The target is a TF-B3 domain-containing protein from Gossypium, the cotton genus, and the chain shown may be only one domain of it. B3 domains are best known as DNA-binding modules of plant transcription factors.

Target sequence: MTEKFKVVLDQIKKEKLRFHHSGGALPTVSSDLPVRDENGRSWKFNCKSEGGNFFSLSGTEWRSFAKSKVNPMVTLYWEEDEHVYTIRVRNF

The site lay mostly on strands, formed by Pro34 to Lys44 and Trp78 to Arg88, with Glu61 at its edge. It was strongly charged and mixed in sign: Arg36, Arg41, Lys44 and Arg88 were basic, while Asp37, Glu38, Glu79, Asp81 and Glu82 were acidic. Pro34, Val35 and Val84 offered smaller greasy patches. The binder was an antibody Fv. Its residues carry the prefix H: or L: for heavy or light chain and are numbered sequentially along each chain; residues without a prefix belong to the target.

Starting design: VH: EVQLVQSGAEVKKPGESLKISCKGSGYISKYDWIGWVRQMPGKGLEWMGVIRPYKSIKRYSPSFQGQVTISADKSISTAYLQWSSLKASDTAMYYCARDPGLLDPGLWDNGLAVWGKGTTVTVSS VL: QSVLTQPPSASGTPGQRVTISCSGSSSKFGGYDLYWYQQLPGTAPKLFIYRDDKRPSGVPDRFSGSKSGTSASLAISGLRSEDEADYYCAARVGFYPTWVFGTGTKVTVL

Folding the sequences together gives this model.
């Protein structure tokens, strides 16, 4: 299990999250990133490479995922053995 | 065209062991999971558990933990369901189904879209 | 333990609209992706609806799915005799492929 990012979302990040990551497994071009949450729901976040190992998550499903919480801490993991991205939310 | 080919019908007596199979034909990704579903006569679908054959990672439904063994042979793209001692209550149809792993948008998860035709297991004296 | 509850039966005459409900006993139901399967007599289940409201290729558009925070529905418009089957809702629950099936609904075409 490899952490890709851990971030507290503000209103700007709920619209579009930009993060740095130099590891593999993220798209090299703009594409949908399939992610599974703690309830087993599958999300299709728009994932763009922005150069320099920067990436962004955006789109309707990202906004829907982010919108129901106040300043959530969100962690994205890569699960090597299960071959899946997982996303976890801690509310404050 | 992925297909799941299940082994033939079984007629057994209580106390006998049994191992039934589910072989993937066509392209089966190393990321795919194979799940097992029981359907007792006249009853609904029950999730038994799942295996990712490439890594031999398996999960059981709580109702079936310790009741059956799920295993796989990745070299022949085959998953197995096994009983050490059959009961009359094991009489049912057993389906296998593929749950594809999340890889990229072109392989987006449609859930259990590919099913075997089922293996009928009859356990009676 | 999550349970997905469906009515045991539903019926209609050809051309009518039939709706099958699916409700969860868990407060997490609103967070599930819902799936629907048709099972014709003597055959394996077939995927009809995935991720709440999407149809795979080859499923007629008279089948539609919807979901709210506490329940989901499969609607069959323009009911036909070939729609007589058992229908199951289902959800993947948790990070890994662990599934729960609904109790099932027998649809009868009168």
């Amino acid at each position: 299990m490899t952490e890709k990012f851990k971030v507290v979302l503000d209103q700007i990040k709920k619209e579009k999250l930009r993060f740095h990551h130099s590891g593999g497994a993220l798209p090299t071009v703009s594409s949908d990133l399939p992610v599974r949450d703690e309830n087993g729901r599958s999300w299709k976040f728009n994932c763009k490479s922005e150069g320099g190992n920067f990436f962004s998550l955006s789109g309707t499903e990202w906004r829907s995922f982010a919108k129901s919480k106040v300043n959530p801490m969100v962690t994205l993991y890569w699960e090597e053995d299960e071959h899946v991205y997982t996303i976890r939310v801690r509310n404050f | 065209e992925v297909q799941l080919v299940q082994s033939g019908a079984e007629v057994k007596k209580p106390g006998e062991s049994l191992k039934i199979s589910c072989k993937g034909s066509g392209y089966i990704s190393k990321y795919d999971w194979i799940g097992w579903v029981r359907q007792m006569p006249g009853k609904g679908l029950e999730w038994m558990g799942v295996i990712r054959p490439y890594k031999s990672i398996k999960r059981y439904s709580p109702s079936f933990q310790g009741q059956v063994t799920i295993s796989a042979d990745k070299s022949i793209s085959t998953a197995y369901l096994q009983w050490s001692s059959l009961k009359a209550s094991d009489t049912a149809m057993y389906y296998c189904a593929r749950d594809p792993g999340l890889l990229d948008p072109g392989l987006w998860d449609n859930g259990l879209a590919v099913w075997g035709k089922g293996t009928t297991v009859t356990v009676s004296s | 333990q999550s349970v997905l509850t469906q009515p045991p039966s539903a019926s209609g005459t050809p051309g009518q609209r039939v709706t099958i409900s699916c409700s969860g006993s868990s407060s997490k139901f609103g967070g599930y992706d819902l799936y629907w399967y048709q099972q014709l007599p003597g055959t394996a289940p077939k995927l009809f609806i995935y991720r709440d409201d999407k149809r795979p290729s080859g499923v007629p558009d008279r089948f539609s799915g919807s979901k709210s925070g506490t329940s989901a529905s499969l609607a069959i418009s323009g009911l036909r005799s070939e729609d007589e089957a058992d229908y199951y809702c289902a959800a993947r629950v948790g990070f890994y492929p662990t599934w729960v099936f609904g109790t099932g609904t027998k649809v009868t075409v009168l």

Nothing here was measured: the structures were computed, and each effect was judged by how a structure prediction model rated the interface. Each trial was compared with the parent, the best design up to that point.

The first trial combined H:Arg52 to Lys with H:Leu102 to Met. H:Arg52 had hydrogen-bonded to the backbone of Asp81, and H:Leu102 had only grazed His83. Predicted affinity was higher, and both swaps entered the parent. H:Lys52 now hydrogen-bonded to the backbone of Glu82 and to His83, while H:Met102 lay against Pro34, Val35, Arg36 and Val84. The longer, flexible methionine probably suited this greasy patch, though the two swaps were not separated.

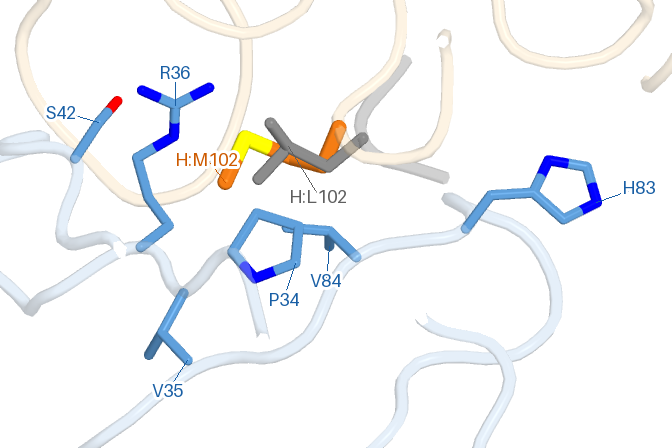
H:Leu102 to Met near Pro34, Val35, Arg36, Ser42, His83 and Val84, with the old side chain in gray, the new one in orange and the target in blue. Here and below, any dashes link polar atoms that lie close in one sampled model; some don't hold up in repeat predictions, and the text doesn't count them.

The second trial made three swaps: H:Lys55 to Arg, L:Gly31 to Leu and L:Asp33 to Val. H:Lys55 had paired with Asp81 and touched His83, L:Gly31 had sat at the fringe of Asn39 and Arg41, and L:Asp33 had formed a salt bridge with Arg41 and a hydrogen bond to the backbone of Ser42. The predicted effect was strongly negative, so the parent stood. H:Arg55 kept its salt bridge but lost His83, L:Leu31 leaned on Asn39, and L:Val33 kept only a packing contact with Arg41. The modelled pose also shifted. Valine's inability to hydrogen-bond through its side chain may have contributed.

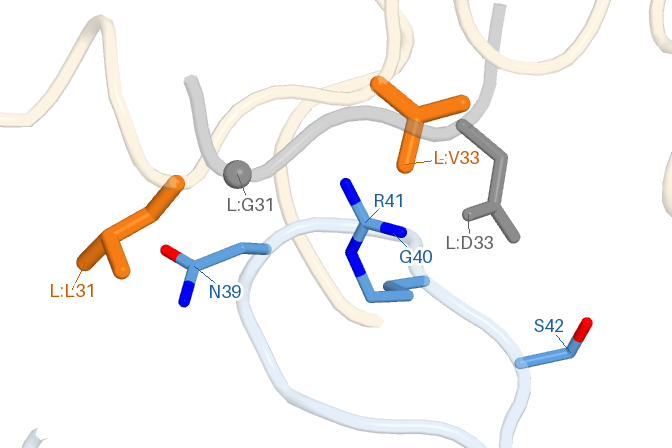
L:Asp33 to Val and L:Gly31 to Leu, beside Asn39, Gly40, Arg41 and Ser42.

The third trial paired H:Trp108 to Phe with L:Asp33 to Gln. H:Trp108 had packed against Pro34, Ser42 and Lys44; L:Asp33 still held its contacts with Arg41 and Ser42. Together the swaps were predicted to strengthen binding, and both were carried forward. H:Phe108 touched the same three residues. L:Gln33 gave up the salt bridge but stayed against Arg41 and hydrogen-bonded to both the backbone and the side chain of Ser42. A neutral, polar side chain thus appeared sufficient at L:33, although the gain could not be assigned to either swap.

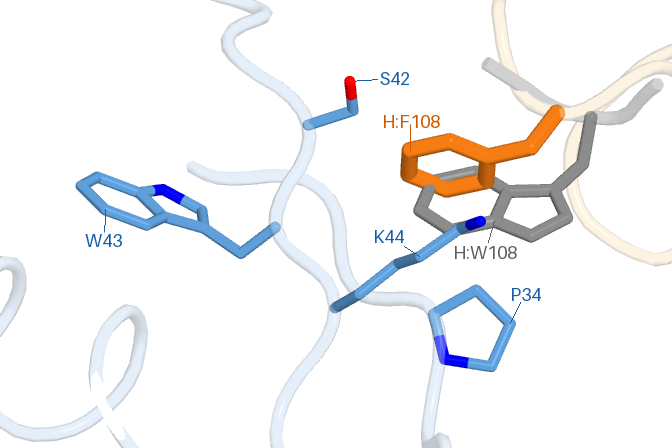
H:Trp108 to Phe, with Pro34, Ser42, Trp43 and Lys44 of the target.

In the fourth trial, L:Lys28 became Val and L:Phe95 became Leu. L:Lys28 had scarcely reached Asn39, whereas L:Phe95 had covered Arg36, Asp37, Glu38, Thr86 and Arg88. Predicted affinity was much lower, and the parent was unchanged. The model could not place this variant reliably, so no new contacts could be read. Loss of the aromatic ring at L:95 is a plausible cause, but not an isolated one.

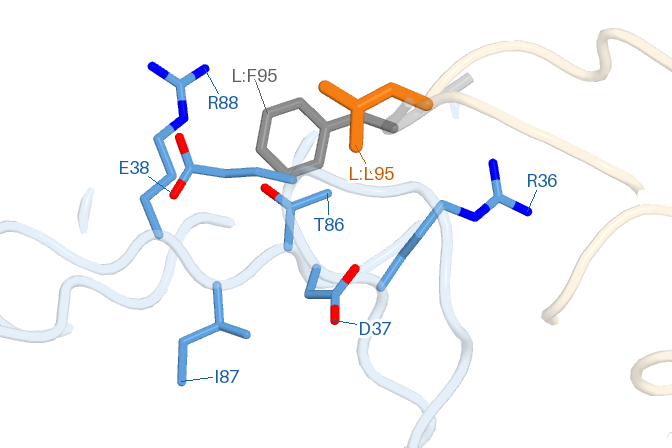
L:Phe95 to Leu, facing Arg36, Asp37, Glu38, Thr86, Ile87 and Arg88.

The fifth trial joined H:Trp33 to Tyr, H:Asn110 to Tyr and L:Arg92 to Ser. H:Trp33 had packed on Glu82, H:Asn110 had no steady contact with the target, and L:Arg92 had rested against Arg36, a residue of like charge. The combination had a positive predicted effect, and all three swaps joined the parent. H:Tyr33 hydrogen-bonded to Glu82 at both backbone and side chain, H:Tyr110 remained without steady contact, and L:Ser92 only skirted Asn39 and Gly40. Relief of the repulsion at Arg36 and the new polar contacts at Glu82 could each have helped.

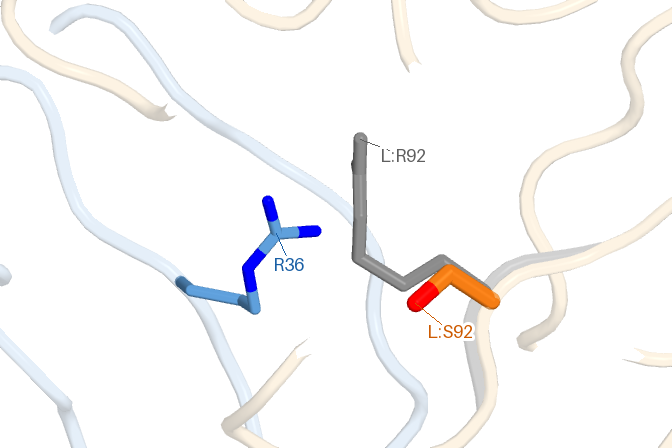
L:Arg92 to Ser, next to Arg36 of the target.

The sixth trial changed L:Gln33 to Gly, L:Arg51 to His and L:Phe95 to Glu. L:Gln33 and L:Arg51 had both hydrogen-bonded to Ser42, and L:Gln33 had also touched Arg41. L:Phe95 had packed on Asp37, Glu38, Thr86 and Arg88, with its backbone hydrogen-bonded to Arg36. Binding was predicted to weaken greatly, and the parent was retained. No dependable placement emerged, so the new contacts are unknown. Glutamate would bring negative charge towards Asp37 and Glu38, a possible penalty, though Arg88 was also nearby.

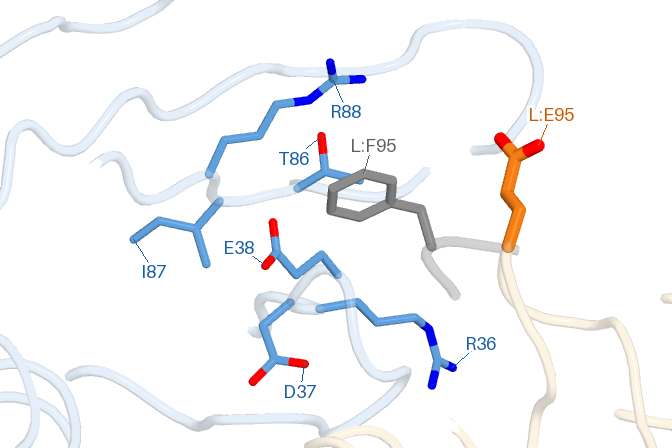
L:Phe95 to Glu, laid onto the earlier design's pose, with Arg36, Asp37, Glu38, Thr86, Ile87 and Arg88.

The seventh trial made the swaps H:Tyr33 to Phe, L:Tyr32 to Asn and L:Phe95 to Val. In the parent, H:Tyr33 hydrogen-bonded to Glu82, the backbone of L:Tyr32 did so to Arg41, and L:Phe95 covered the strand residues described above. Predicted affinity fell sharply, leaving the parent in place. H:Phe33 still packed on Glu82 but without hydrogen bonds, L:Asn32 merely brushed Asn39 and Arg41, and L:Val95 had no steady contact. Valine was probably too small to fill phenylalanine's place, but three changes were made at once.

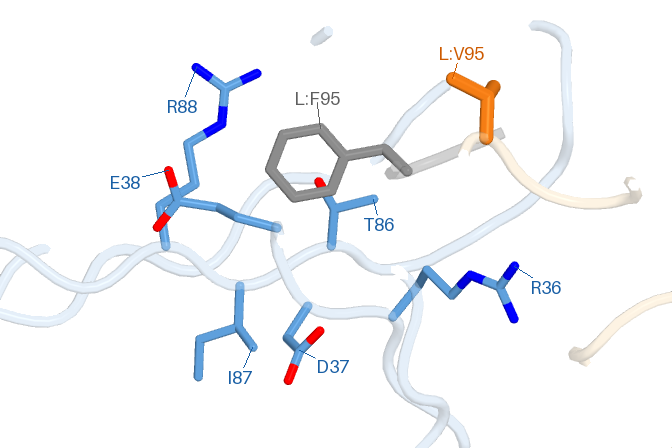
L:Phe95 to Val, shown with Arg36, Asp37, Glu38, Thr86, Ile87 and Arg88.

The eighth trial introduced L:Gln33 to Trp and L:Asp52 to Tyr. L:Gln33 had contacted Arg41 and Ser42, and L:Asp52 had formed a salt bridge with Arg41. The predicted effect was negative by a wide margin; neither swap was kept. L:Trp33 preserved both hydrogen bonds to Ser42, but L:Tyr52 had no steady contact. H:Asp109 also moved its salt bridge from Arg36 to Lys44 and lost Ser42. Removing the negative charge that faced Arg41 offers one likely reason.

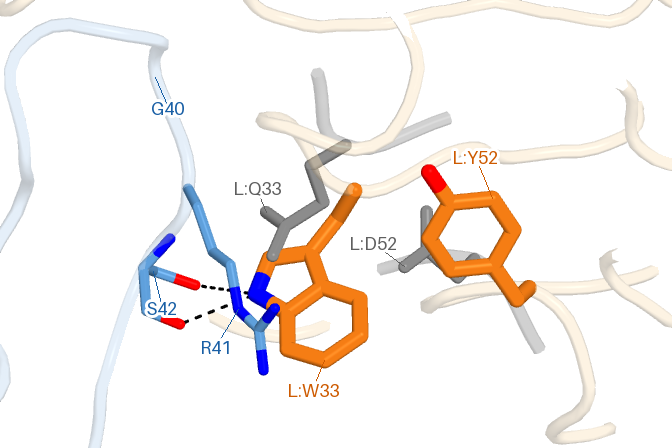
L:Gln33 to Trp and L:Asp52 to Tyr, around Gly40, Arg41 and Ser42.

The ninth trial set H:Tyr33 to Gly beside L:Gly94 to Asp. H:Tyr33 had hydrogen-bonded to Glu82, while L:Gly94 had lain loosely along Arg36 to Gly40. The pair was predicted to weaken binding severely, and the parent stayed as it was. H:Gly33 made no steady contact, and the backbone of L:Asp94 hydrogen-bonded to Arg36. H:Lys52 and H:Lys55 both lost His83. Glycine has no side chain with which to replace tyrosine's contacts, which may explain part of the drop.

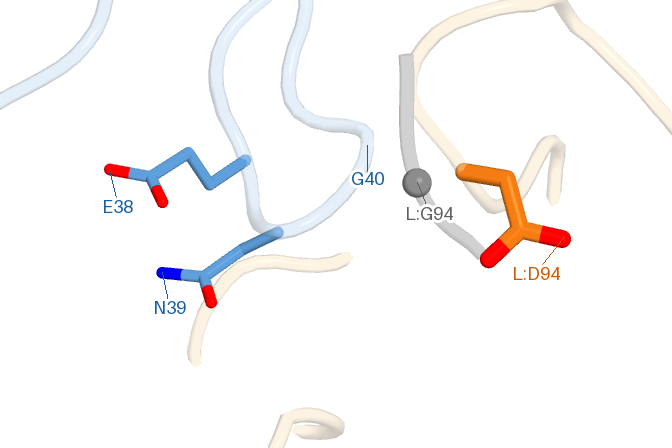
L:Gly94 to Asp, close to Glu38, Asn39 and Gly40.

The tenth trial comprised H:Phe108 to Asp, L:Tyr32 to Gln and L:Gln33 to Phe. H:Phe108 had packed on Pro34, Ser42 and Lys44, L:Tyr32 had contacted Arg41 through its backbone, and L:Gln33 had bonded to Ser42. Predicted affinity was far lower, and the parent was not replaced. H:Asp108 just reached Lys44, L:Gln32 turned to Asn39, and L:Phe33 kept Arg41 but lost both hydrogen bonds to Ser42. Losing packing at H:108 and polar contacts at L:33 is a reasonable joint explanation.

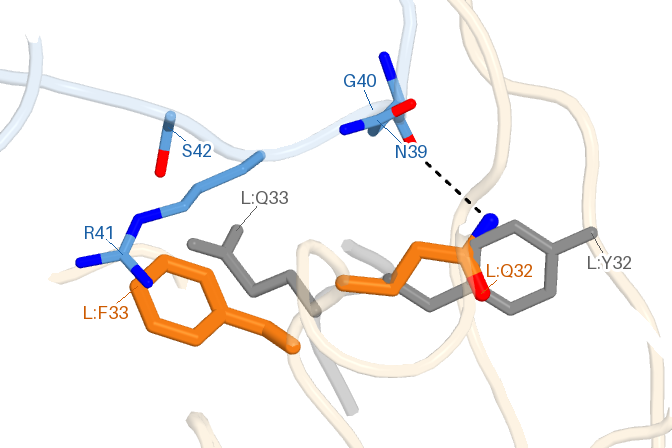
L:Gln33 to Phe and L:Tyr32 to Gln, with Asn39, Gly40, Arg41 and Ser42.

The eleventh trial replaced L:Tyr32 with Met, L:Gly94 with Leu and L:Tyr96 with Lys. L:Tyr96 had hydrogen-bonded to Glu79 and packed on Glu79, Glu82 and Val84; the other two had the contacts already described. A large loss of affinity was predicted, and the swaps were dropped. The modelled placement was too uncertain to interpret. Charge alone does not explain the result, since lysine should be attracted to the nearby glutamates.

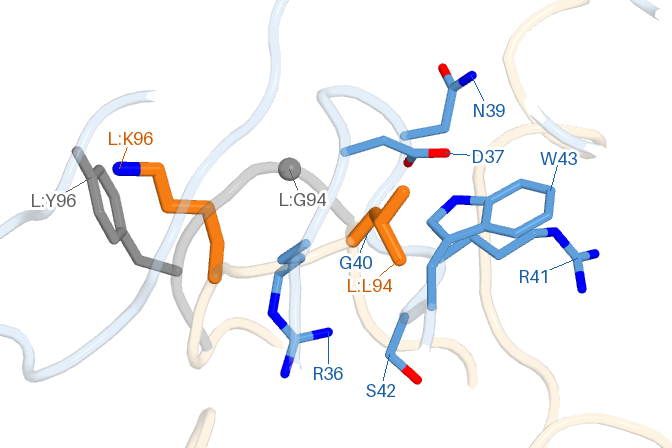
L:Tyr96 to Lys and L:Gly94 to Leu, laid onto the earlier design's pose, with Arg36, Asp37 and Asn39 to Trp43.

The twelfth trial tested L:Gly30 to Asp with L:Ser92 to Val. L:Gly30 had barely approached Arg41, and L:Ser92 had been similarly marginal to Asn39 and Gly40. Predicted affinity was essentially unchanged, and the parent was kept. Both new residues stayed at the margin, L:Asp30 by Arg41 and L:Val92 by Arg36, Asn39 and Gly40, which probably explains the neutral result.

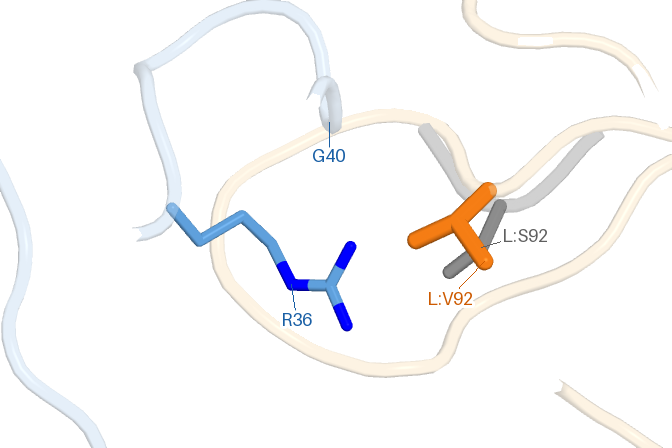
L:Ser92 to Val, near Arg36 and Gly40.

The thirteenth trial brought together L:Gly94 to Asn, L:Phe95 to Tyr and L:Tyr96 to Ile. The last two had supplied broad packing and the hydrogen bond to Glu79, with L:Gly94 running loosely alongside. The swaps were predicted to weaken binding, plainly though not drastically, and the parent remained. L:Asn94 was still peripheral. L:Tyr95 kept its backbone bond to Arg36 and most of its packing but lost Arg88, whereas L:Ile96 retained only Glu82. Isoleucine cannot hydrogen-bond through its side chain, a likely part of the cost.

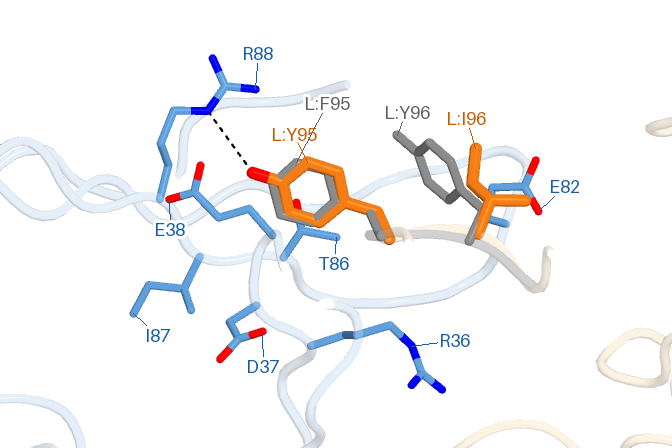
L:Phe95 to Tyr and L:Tyr96 to Ile, with Arg36, Asp37, Glu38, Glu82, Thr86, Ile87 and Arg88.

The fourteenth trial used L:Tyr32 to Met, L:Gly94 to Ala and L:Tyr96 to Arg, at three positions whose parent contacts were as before. The predicted effect was strongly negative, so nothing was carried forward. L:Arg96 gained a salt bridge with Glu79 and packed on Glu82, but lost Val84. L:Met32 and L:Ala94 made only fleeting contacts, and H:Asp109 exchanged Arg36 for Lys44. The new salt bridge evidently did not compensate in the model; the contacts do not show which swap did the damage.

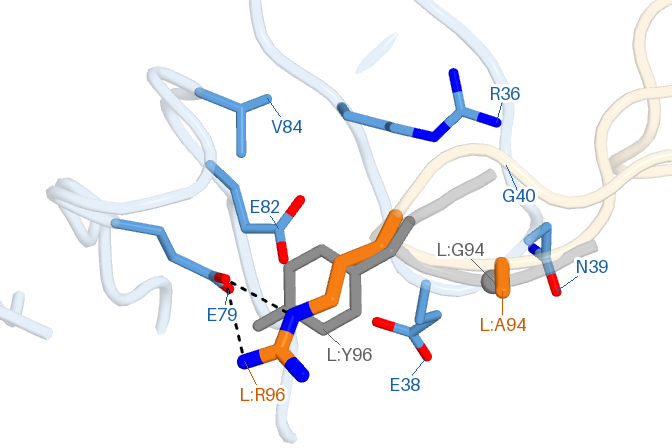
L:Tyr96 to Arg and L:Gly94 to Ala, among Arg36, Glu38, Asn39, Gly40, Glu79, Glu82 and Val84.

The fifteenth trial put H:Tyr31 to Trp together with L:Gly31 to Phe. H:Tyr31 had packed on His83, and L:Gly31 had touched Asn39 and Arg41 only lightly. Binding was predicted to be much weaker, and the parent was again retained. H:Trp31 still met His83 and L:Phe31 packed on Asn39, yet H:Lys52 lost His83 and H:Tyr33 lost the backbone of Glu82. The added bulk may have disturbed these neighbors, but the contacts do not prove it.

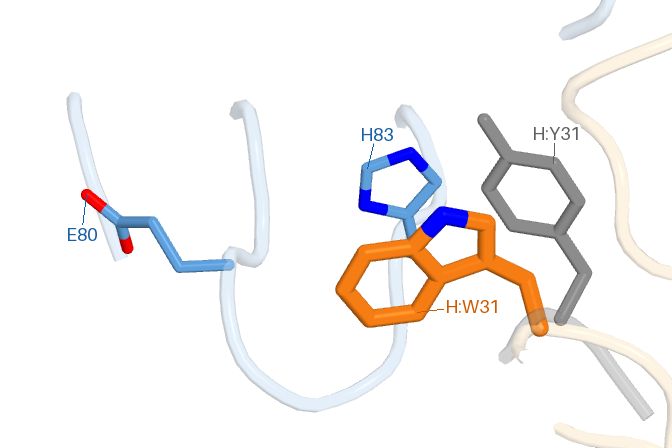
H:Tyr31 to Trp, alongside Glu80 and His83.

The best design overall was therefore the parent set in the fifth trial, with predicted affinity far higher than that of the starting design. It carried H:Trp33 to Tyr, H:Arg52 to Lys, H:Leu102 to Met, H:Trp108 to Phe, H:Asn110 to Tyr, L:Asp33 to Gln and L:Arg92 to Ser.

Final design: VH: EVQLVQSGAEVKKPGESLKISCKGSGYISKYDYIGWVRQMPGKGLEWMGVIKPYKSIKRYSPSFQGQVTISADKSISTAYLQWSSLKASDTAMYYCARDPGMLDPGLFDYGLAVWGKGTTVTVSS VL: QSVLTQPPSASGTPGQRVTISCSGSSSKFGGYQLYWYQQLPGTAPKLFIYRDDKRPSGVPDRFSGSKSGTSASLAISGLRSEDEADYYCAASVGFYPTWVFGTGTKVTVL

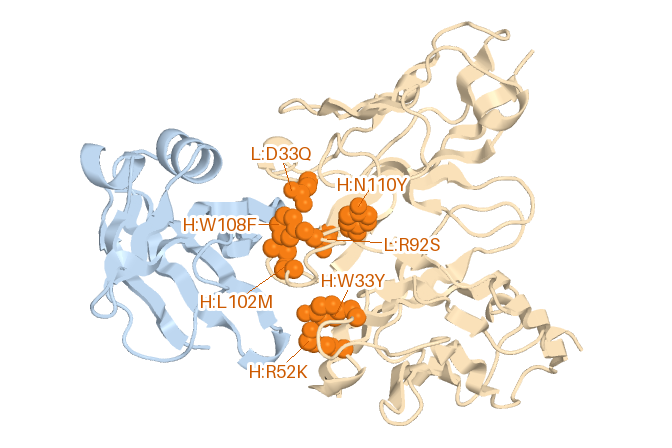
The whole final complex, with the target in pale blue, the binder in pale orange and the side chains that differ from the start as orange spheres.

Taken together, the predictions favored a binder that matched each part of this mixed surface. Around Asp81, Glu82 and His83, they favored tyrosine at H:33, able to hydrogen-bond, and lysine at H:52, with H:Lys55 and H:Arg59 supplying positive charge. Methionine at H:102 and an aromatic residue at H:108 suited the patch around Pro34, while H:Asp109 paired with Arg36. On the light chain, glutamine at L:33 and arginine at L:51 served Ser42, and L:Asp52 answered Arg41. Phenylalanine at L:95 and tyrosine at L:96 appeared central: every replacement tried there came in a combination that was predicted to lose affinity, with tyrosine at L:95 appearing in the mildest of those losses. L:Tyr32 and L:Gly94 also looked best left alone, and larger residues at L:31 were best avoided, although none of these was tested singly. The loop edge at L:30 and L:92 was more tolerant, provided that arginine was not restored beside Arg36. Hydrogen bonds at L:33 were not enough by themselves, as the tryptophan combination showed, and a new salt bridge at L:96 did not make up for the loss of tyrosine and its companion changes.